# Nanobody substitutions against phosphoribosyl-ATP pyrophosphatase

The target is phosphoribosyl-ATP pyrophosphatase from Gammaproteobacteria.

Target sequence: MPGGRRAAVRQRRRLRPRDGLELQPEGTRRGGGDRVSNEGNGASADFLLELEAVIRSRAEAAPQESYTARLLGEGIQRVAQKFGEESVELALAAAAGDPRAVRAEAADVLYHLLVLLEGAGVSLAEVLEELRSRR

Starting nanobody, numbered sequentially along the chain: DVQLVESGGGLVQPGGSLRLSCAASGDIFSKYEMGWYRQAPGKQRELVATISPRGSIFYADSVKGRFTISRDNAKNTVYLQMNSLRPEDTAVYYCNALRFLGALESDDYWGQGTLVTVSS

Predicted starting complex, target first:
């Protein structure tokens, strides 16, 4: 029979990034990451396509190795709720008039939007074509 | 640092109830999403329920309507009330604290787990 089990607390762990494109967490190394000097207009657009590719690649990783893989593996309803939560944080930051928070929360929203699209089987290119088709 | 200590597991008959507790060290609920995960023998660990810093709650379909996650910020404790237990709920239940830090980084803590056995 199971004996009494003494509470032993597991140590924290950090998820480690890295496969495919080398993306940096916000506020770490590379001095502002791919926002390098405004980050030339074309480079910024290409970065969203690069981020989509990274997300697709990370979707194949083991969930314990990637937040992206874990979130997608937990299901589309979970992904959708996380996107909604980040969207609320962005709205609150905007209402508070905090540009630095708006920037950070908008980056989180963009990331989670791309994760949601991946889970739904919709590419960024398809979304852009939808926008382009509106007049 | 964050440490998570689960309690409340045990043996229960089908249809019964248990309440799991997870005591957290440190002031984490304003920044961390708290969650319960479970792992049955031979299966992958799966999400059961989460509660966000602002109180938004998610349940896996398999437990919705039977389990309730809640928290007590003053006690730094999160709970999982499990009602109408079934044999397929048998698993080790883990408390999790997760903070998204960016596209490639998150802060992630796990308790050591508490065993729940649902059996006649």

All structures and binding effects here are computed rather than measured, so they may be mistaken.

## F58Y+S106D+D107L

What does F58Y+S106D+D107L do to the predicted strength of the complex?

Result: It weakens it greatly. In the starting binder, Phe58 of CDR2 rests against target Gln77, Arg78 and Gln81, while Ser106 and Asp107 of CDR3 only graze the target around Arg14. The mutant cannot be placed reliably, so contacts cannot show which substitution is responsible. The starting design remains the parent sequence.

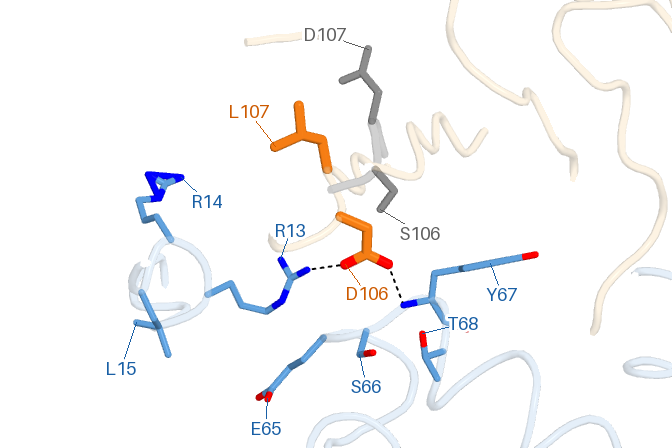
S106D and D107L near target Arg13, Arg14, Leu15 and Tyr67, with old side chains gray, new ones orange and target residues blue. The close-ups each come from a single predicted structure, whose polar contacts are dashed; a bond that most other predictions lack is treated as absent in the text.

## F58L+L98A+D107E

How would you characterise the predicted binding outcome of F58L+L98A+D107E?

Result: Severely impaired binding. The binder gives up its Phe58 ring and trims Leu98, which lies against target Tyr67, while position 107 keeps its charge. Lost packing is a plausible cause, but the mutant has no dependable pose to confirm it.

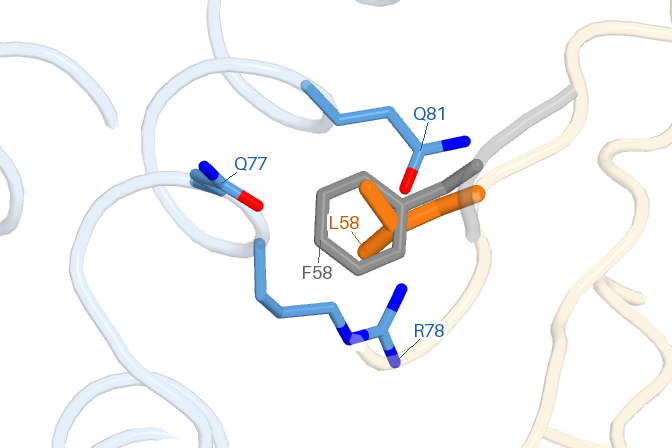
F58L beside target Gln77, Arg78 and Gln81.

## E33D+F58H+D108W

Does E33D+F58H+D108W reduce the binder's predicted affinity?

Result: Yes, sharply. In the parent sequence, Glu33 forms salt bridges with target Arg78 and Lys82, and binder Asp108 forms one with target Arg70. Shortening one acid and removing the other may undo this pairing, although position 58 also becomes more polar. No trustworthy pose emerges.

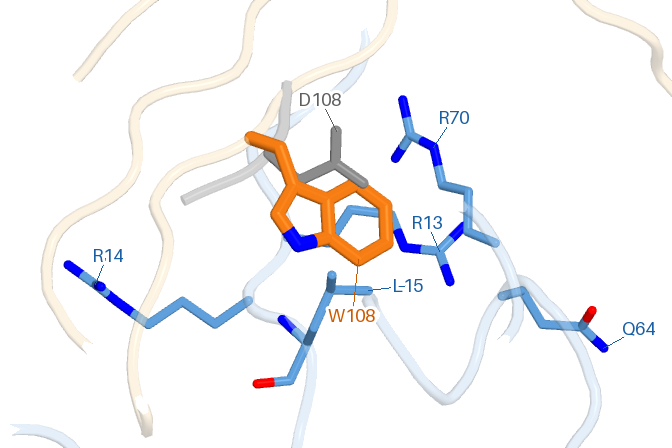
D108W near target Arg13, Gln64 and Arg70, with the mutant laid onto the earlier design's pose.

## I57T+A103P

After I57T+A103P, does predicted binding go down?

Result: No, it goes up, and this mutant becomes the parent sequence. Binder Thr57 keeps the backbone hydrogen bond to target Gln81. Binder Pro103 retains alanine's contact with target Tyr111, adding packing against Leu51 and a backbone hydrogen bond to Arg58. The pose shifts, and binder Ser56 gains a hydrogen bond to target Gln81.

Proline offers more nonpolar surface and restricts the backbone, which may settle CDR3 against the target's helices. Neither substitution is tested alone, however.

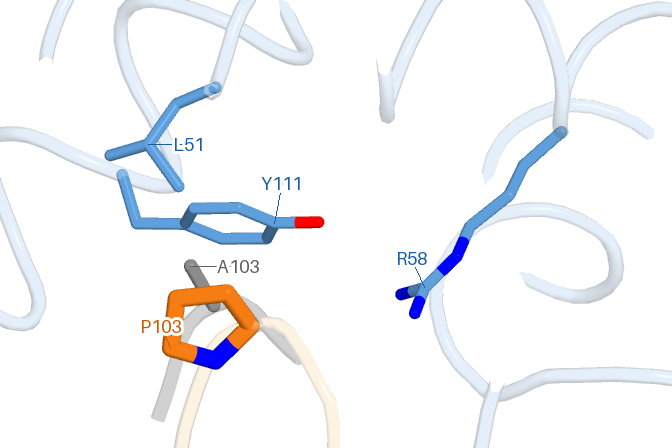
A103P among target Leu51, Arg58 and Tyr111.

## F58A+N96E+D108L

What does F58A+N96E+D108L do to the modelled strength of the complex?

Result: It weakens it severely, leaving no reliable pose. Alanine removes the binder's Phe58 ring, and leucine removes the charge of its Asp108, now paired with target Arg13 and Arg70. Binder Asn96 only brushes that same Arg70, and an acid in its place does not rescue the combination.

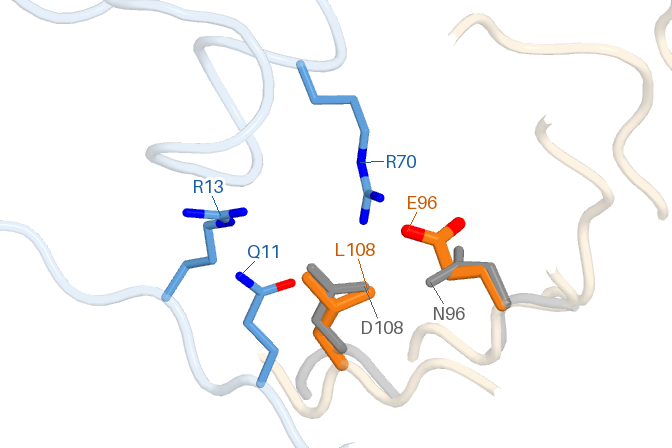
D108L and N96E near target Gln11, Arg13 and Arg70, with the mutant laid onto the earlier design's pose.

## E33A+F58N+D108G

What binding outcome is predicted for E33A+F58N+D108G?

Result: Greatly impaired binding. The binder loses the acids that pair with target Arg78, Lys82, Arg13 and Arg70, along with its ring at 58. Charge pairing and packing probably both suffer, though the mutant's placement is too uncertain to tell.

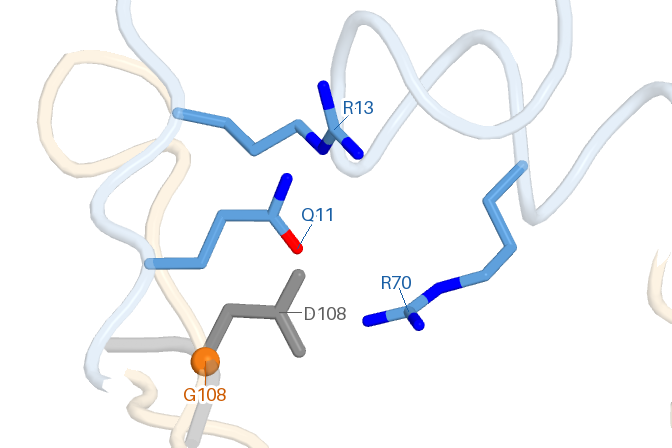
D108G near target Gln11, Arg13 and Arg70, with the mutant laid onto the earlier design's pose.

## T57S+Y109L

Does T57S+Y109L reduce the computed affinity?

Result: No, it leaves it about the same, and the parent sequence is kept. Binder Ser57 still bonds to target Gln81 through its backbone, which may explain why different side chains serve there. The pose shifts, and binder Leu109 does not maintain tyrosine's contact with target Arg10, suggesting that this contact contributes little.

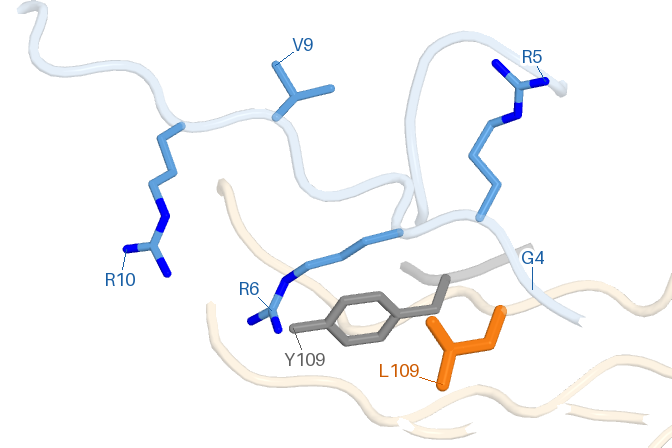
Y109L near target Arg5, Arg6, Val9 and Arg10.

## R54Q+L101V+L104K

After R54Q+L101V+L104K, is binding expected to fall?

Result: Yes, a long way. Binder Arg54 forms a salt bridge with target Glu89 and lies against Leu92, whereas neutral glutamine merely touches Glu89. Binder Lys104 loses leucine's packing against target Leu15 and only skims Arg58, a like charge. Binder position 101 makes no lasting contact either way.

The shifted pose gains a hydrogen bond from binder Asn96 to target Arg70, but the losses at 54 and 104 probably outweigh it.

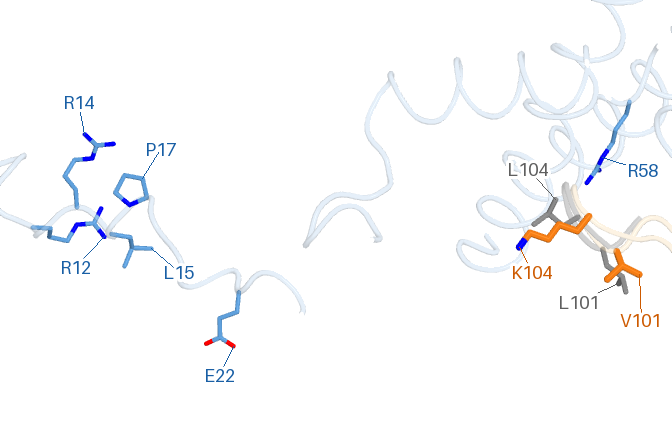
L104K and L101V with target Leu15, Pro17, Glu22 and Arg58.

## S56R+F100R+Y109D

What does S56R+F100R+Y109D do to the predicted strength of the complex?

Result: It weakens it drastically, and the binder finds no convincing position. In the parent sequence, Phe100 nestles among target Tyr67, Asp108, Tyr111 and His112, a largely aromatic patch that likely suits a ring better than arginine. The mutant also replaces Ser56, which hydrogen-bonds to target Gln81 and Glu85, and binder Tyr109, so the cause may be shared.

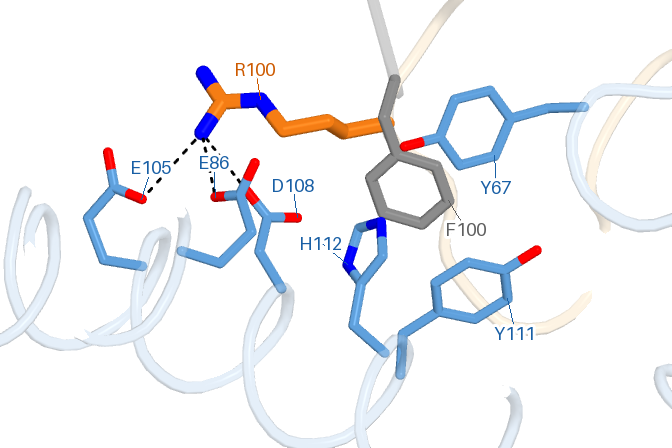
F100R among target Tyr67, Asp108, Tyr111 and His112.

## S56H+L98T+L104Y

How would you characterise the modelled outcome of S56H+L98T+L104Y?

Result: Improved predicted binding, making this the new parent sequence. Where binder Leu104 packs only against target Leu15, tyrosine also reaches Pro17 and Val54 and forms a backbone-to-backbone hydrogen bond with Leu15. Binder Thr98 stays against target Tyr67 and adds a hydrogen bond to Arg70, as its hydroxyl allows.

Binder His56 touches target Glu85 but loses serine's hydrogen bonds. The gains at 98 and 104 may together cover any cost.

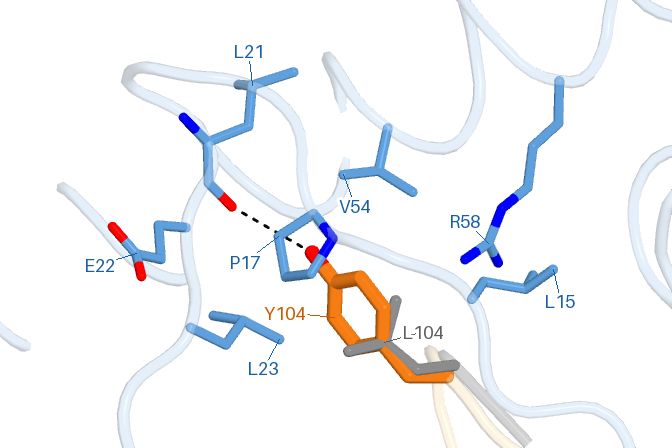
L104Y beside target Leu15, Pro17 and Val54.

## E33D+F58W+Y104Q

Does E33D+F58W+Y104Q reduce the expected affinity?

Result: Yes, by a large margin. Binder Gln104 loses tyrosine's packing and backbone bond, leaving only glancing contacts. Binder Trp58 keeps target Arg78 and Gln81 but loses Gln77, while binder Leu47 and Thr50 gain contact with that arginine.

Binder Asp33 preserves the salt bridges and, like glutamate, sits near the like charge of target Glu85. The clearest contact loss is at 104, though its effect is not isolated.

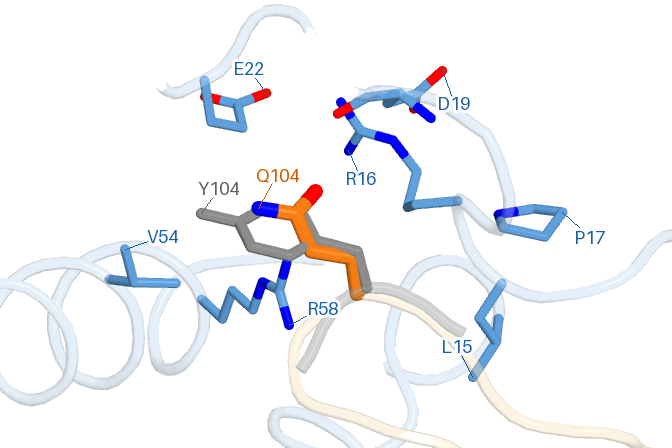
Y104Q near target Leu15, Arg16, Pro17, Glu22 and Arg58.

## I28T+H56S+Y104W

After I28T+H56S+Y104W, does computed binding go down?

Result: No, it rises, and the mutant becomes the parent sequence. Binder Trp104 keeps the backbone pairing with target Leu15 and adds another hydrogen bond to that backbone. Its broad ring packs against target Leu15, Arg16, Pro17, Phe47 and Leu51, though no longer Val54.

The binder's restored Ser56 again hydrogen-bonds to target Gln81 and Glu85, and binder Thr50 meets target Arg78. Binder position 28 has no stable contact before or after, so 56 and 104 are the likelier contributors.

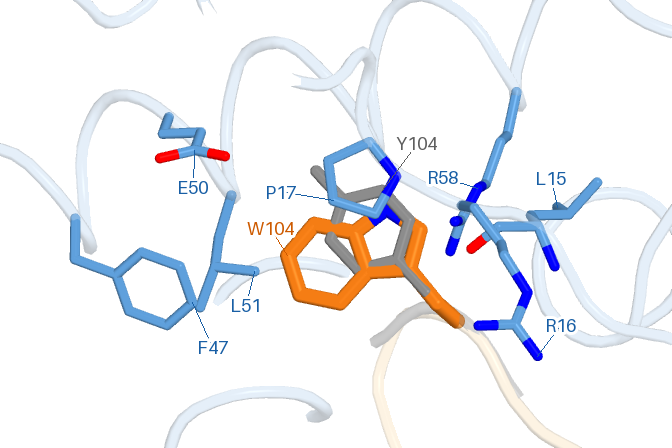
Y104W among target Leu15, Arg16, Pro17, Phe47 and Leu51.

## R54K+D107E+D108P

What does R54K+D107E+D108P do to the computed strength of the complex?

Result: It weakens it greatly. Binder Asp108 has a salt bridge to target Arg70 and a backbone bond with Gln11. Proline, lacking both charge and a backbone NH, keeps neither. Binder Glu107 loses aspartate's salt bridge to target Arg12, and binder Lys54 holds target Glu89 but loses Leu92, so conserving charge does not guarantee the same contacts.

Binder Ser56 also loses its bond to target Gln81. New contacts, including a hydrogen bond from binder Tyr37 to target Arg70, do not compensate.

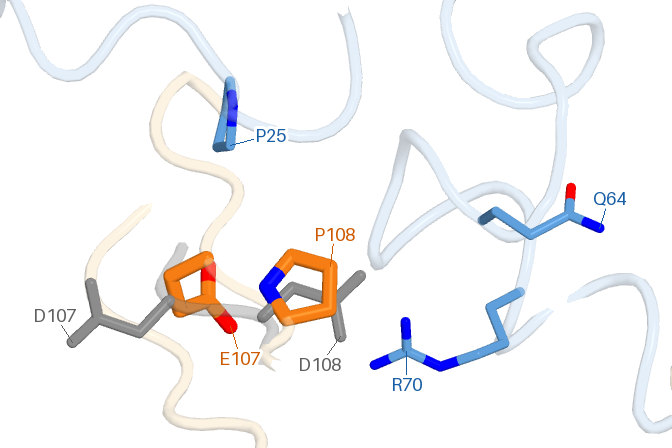
D108P and D107E near target Pro25, Gln64 and Arg70, with the old binder laid onto the new pose.

## F58A+F100L+D108T

What binding outcome is predicted for F58A+F100L+D108T?

Result: Heavily impaired binding, with no credible pose. The binder loses its rings against the target patches around Arg78 and Tyr111, as well as its acid facing Arg70. Disturbing these sites together probably leaves too little to hold it in place.

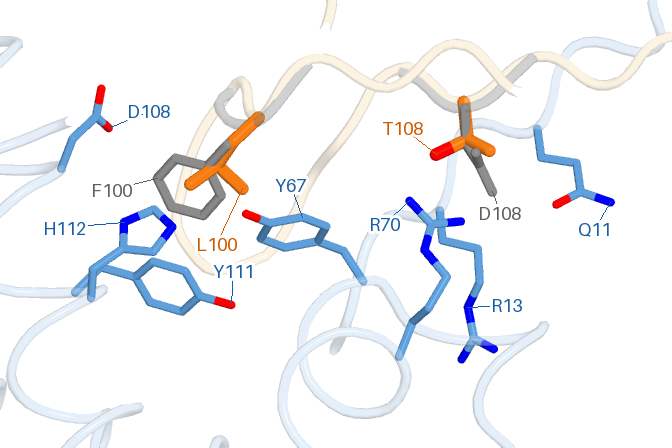
D108T and F100L with target Gln11, Tyr67, Arg70, Tyr111 and His112.

## F58S+E105W

Does F58S+E105W reduce the predicted affinity?

Result: Yes, it reduces it. Binder Ser58 hydrogen-bonds to target Gln81 but lacks phenylalanine's packing. Nearby, binder Thr50 and Ser56 lose contact with target Arg78 and Glu85, respectively. Binder Trp105 lies along target Arg12, Arg13 and Arg14, replacing glutamate's salt bridges to Arg12 and Arg14. Either exchange could account for the decline.

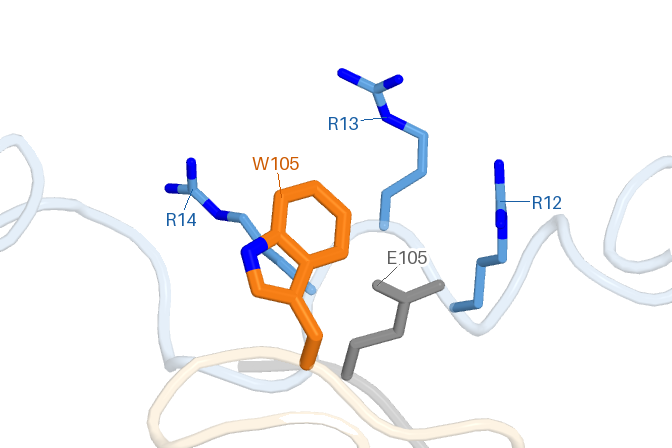
E105W beside target Arg12, Arg13 and Arg14.

## What the predictions favor

The best design carries I28T+I57T+L98T+A103P+L104W. Its interface is confidently modelled, and its predicted binding is far better than the starting nanobody's.

Final sequence: DVQLVESGGGLVQPGGSLRLSCAASGDTFSKYEMGWYRQAPGKQRELVATISPRGSTFYADSVKGRFTISRDNAKNTVYLQMNSLRPEDTAVYYCNATRFLGPWESDDYWGQGTLVTVSS

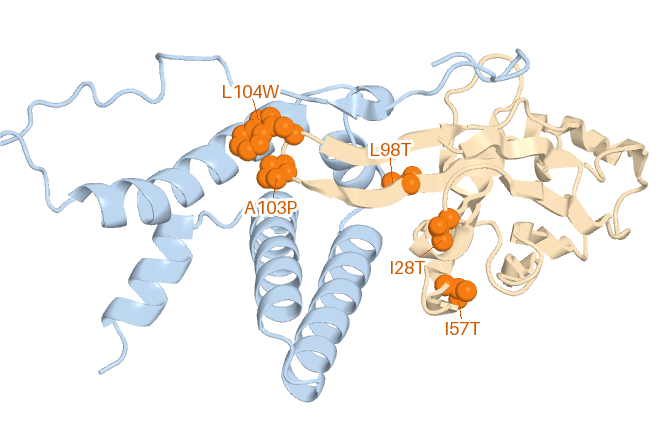
The final complex, with the target pale blue, the binder pale orange and side chains that differ from the start as orange spheres.

The predictions favor rings at the binder's main packing sites: Phe58 against target Gln77, Arg78 and Gln81, Phe100 and Pro103 around target Tyr111, and a large aromatic at 104, where tryptophan spans target Leu15 and Phe47.

They also favor matched charges, with binder Glu33 facing target Arg78 and Lys82, binder Glu105, Asp107 and Asp108 facing target Arg12, Arg14 and Arg70, and binder Arg54 facing target Glu89. Small hydroxyl side chains at binder positions 56 and 98 supply hydrogen bonds, while 57 and 109 appear more tolerant.

The predictions argue against replacing the binder's Phe58, Phe100 or Asp108, neutralising its salt bridges, or putting a flexible polar residue at 104. Because every mutant combines substitutions, these preferences for individual positions remain inferences.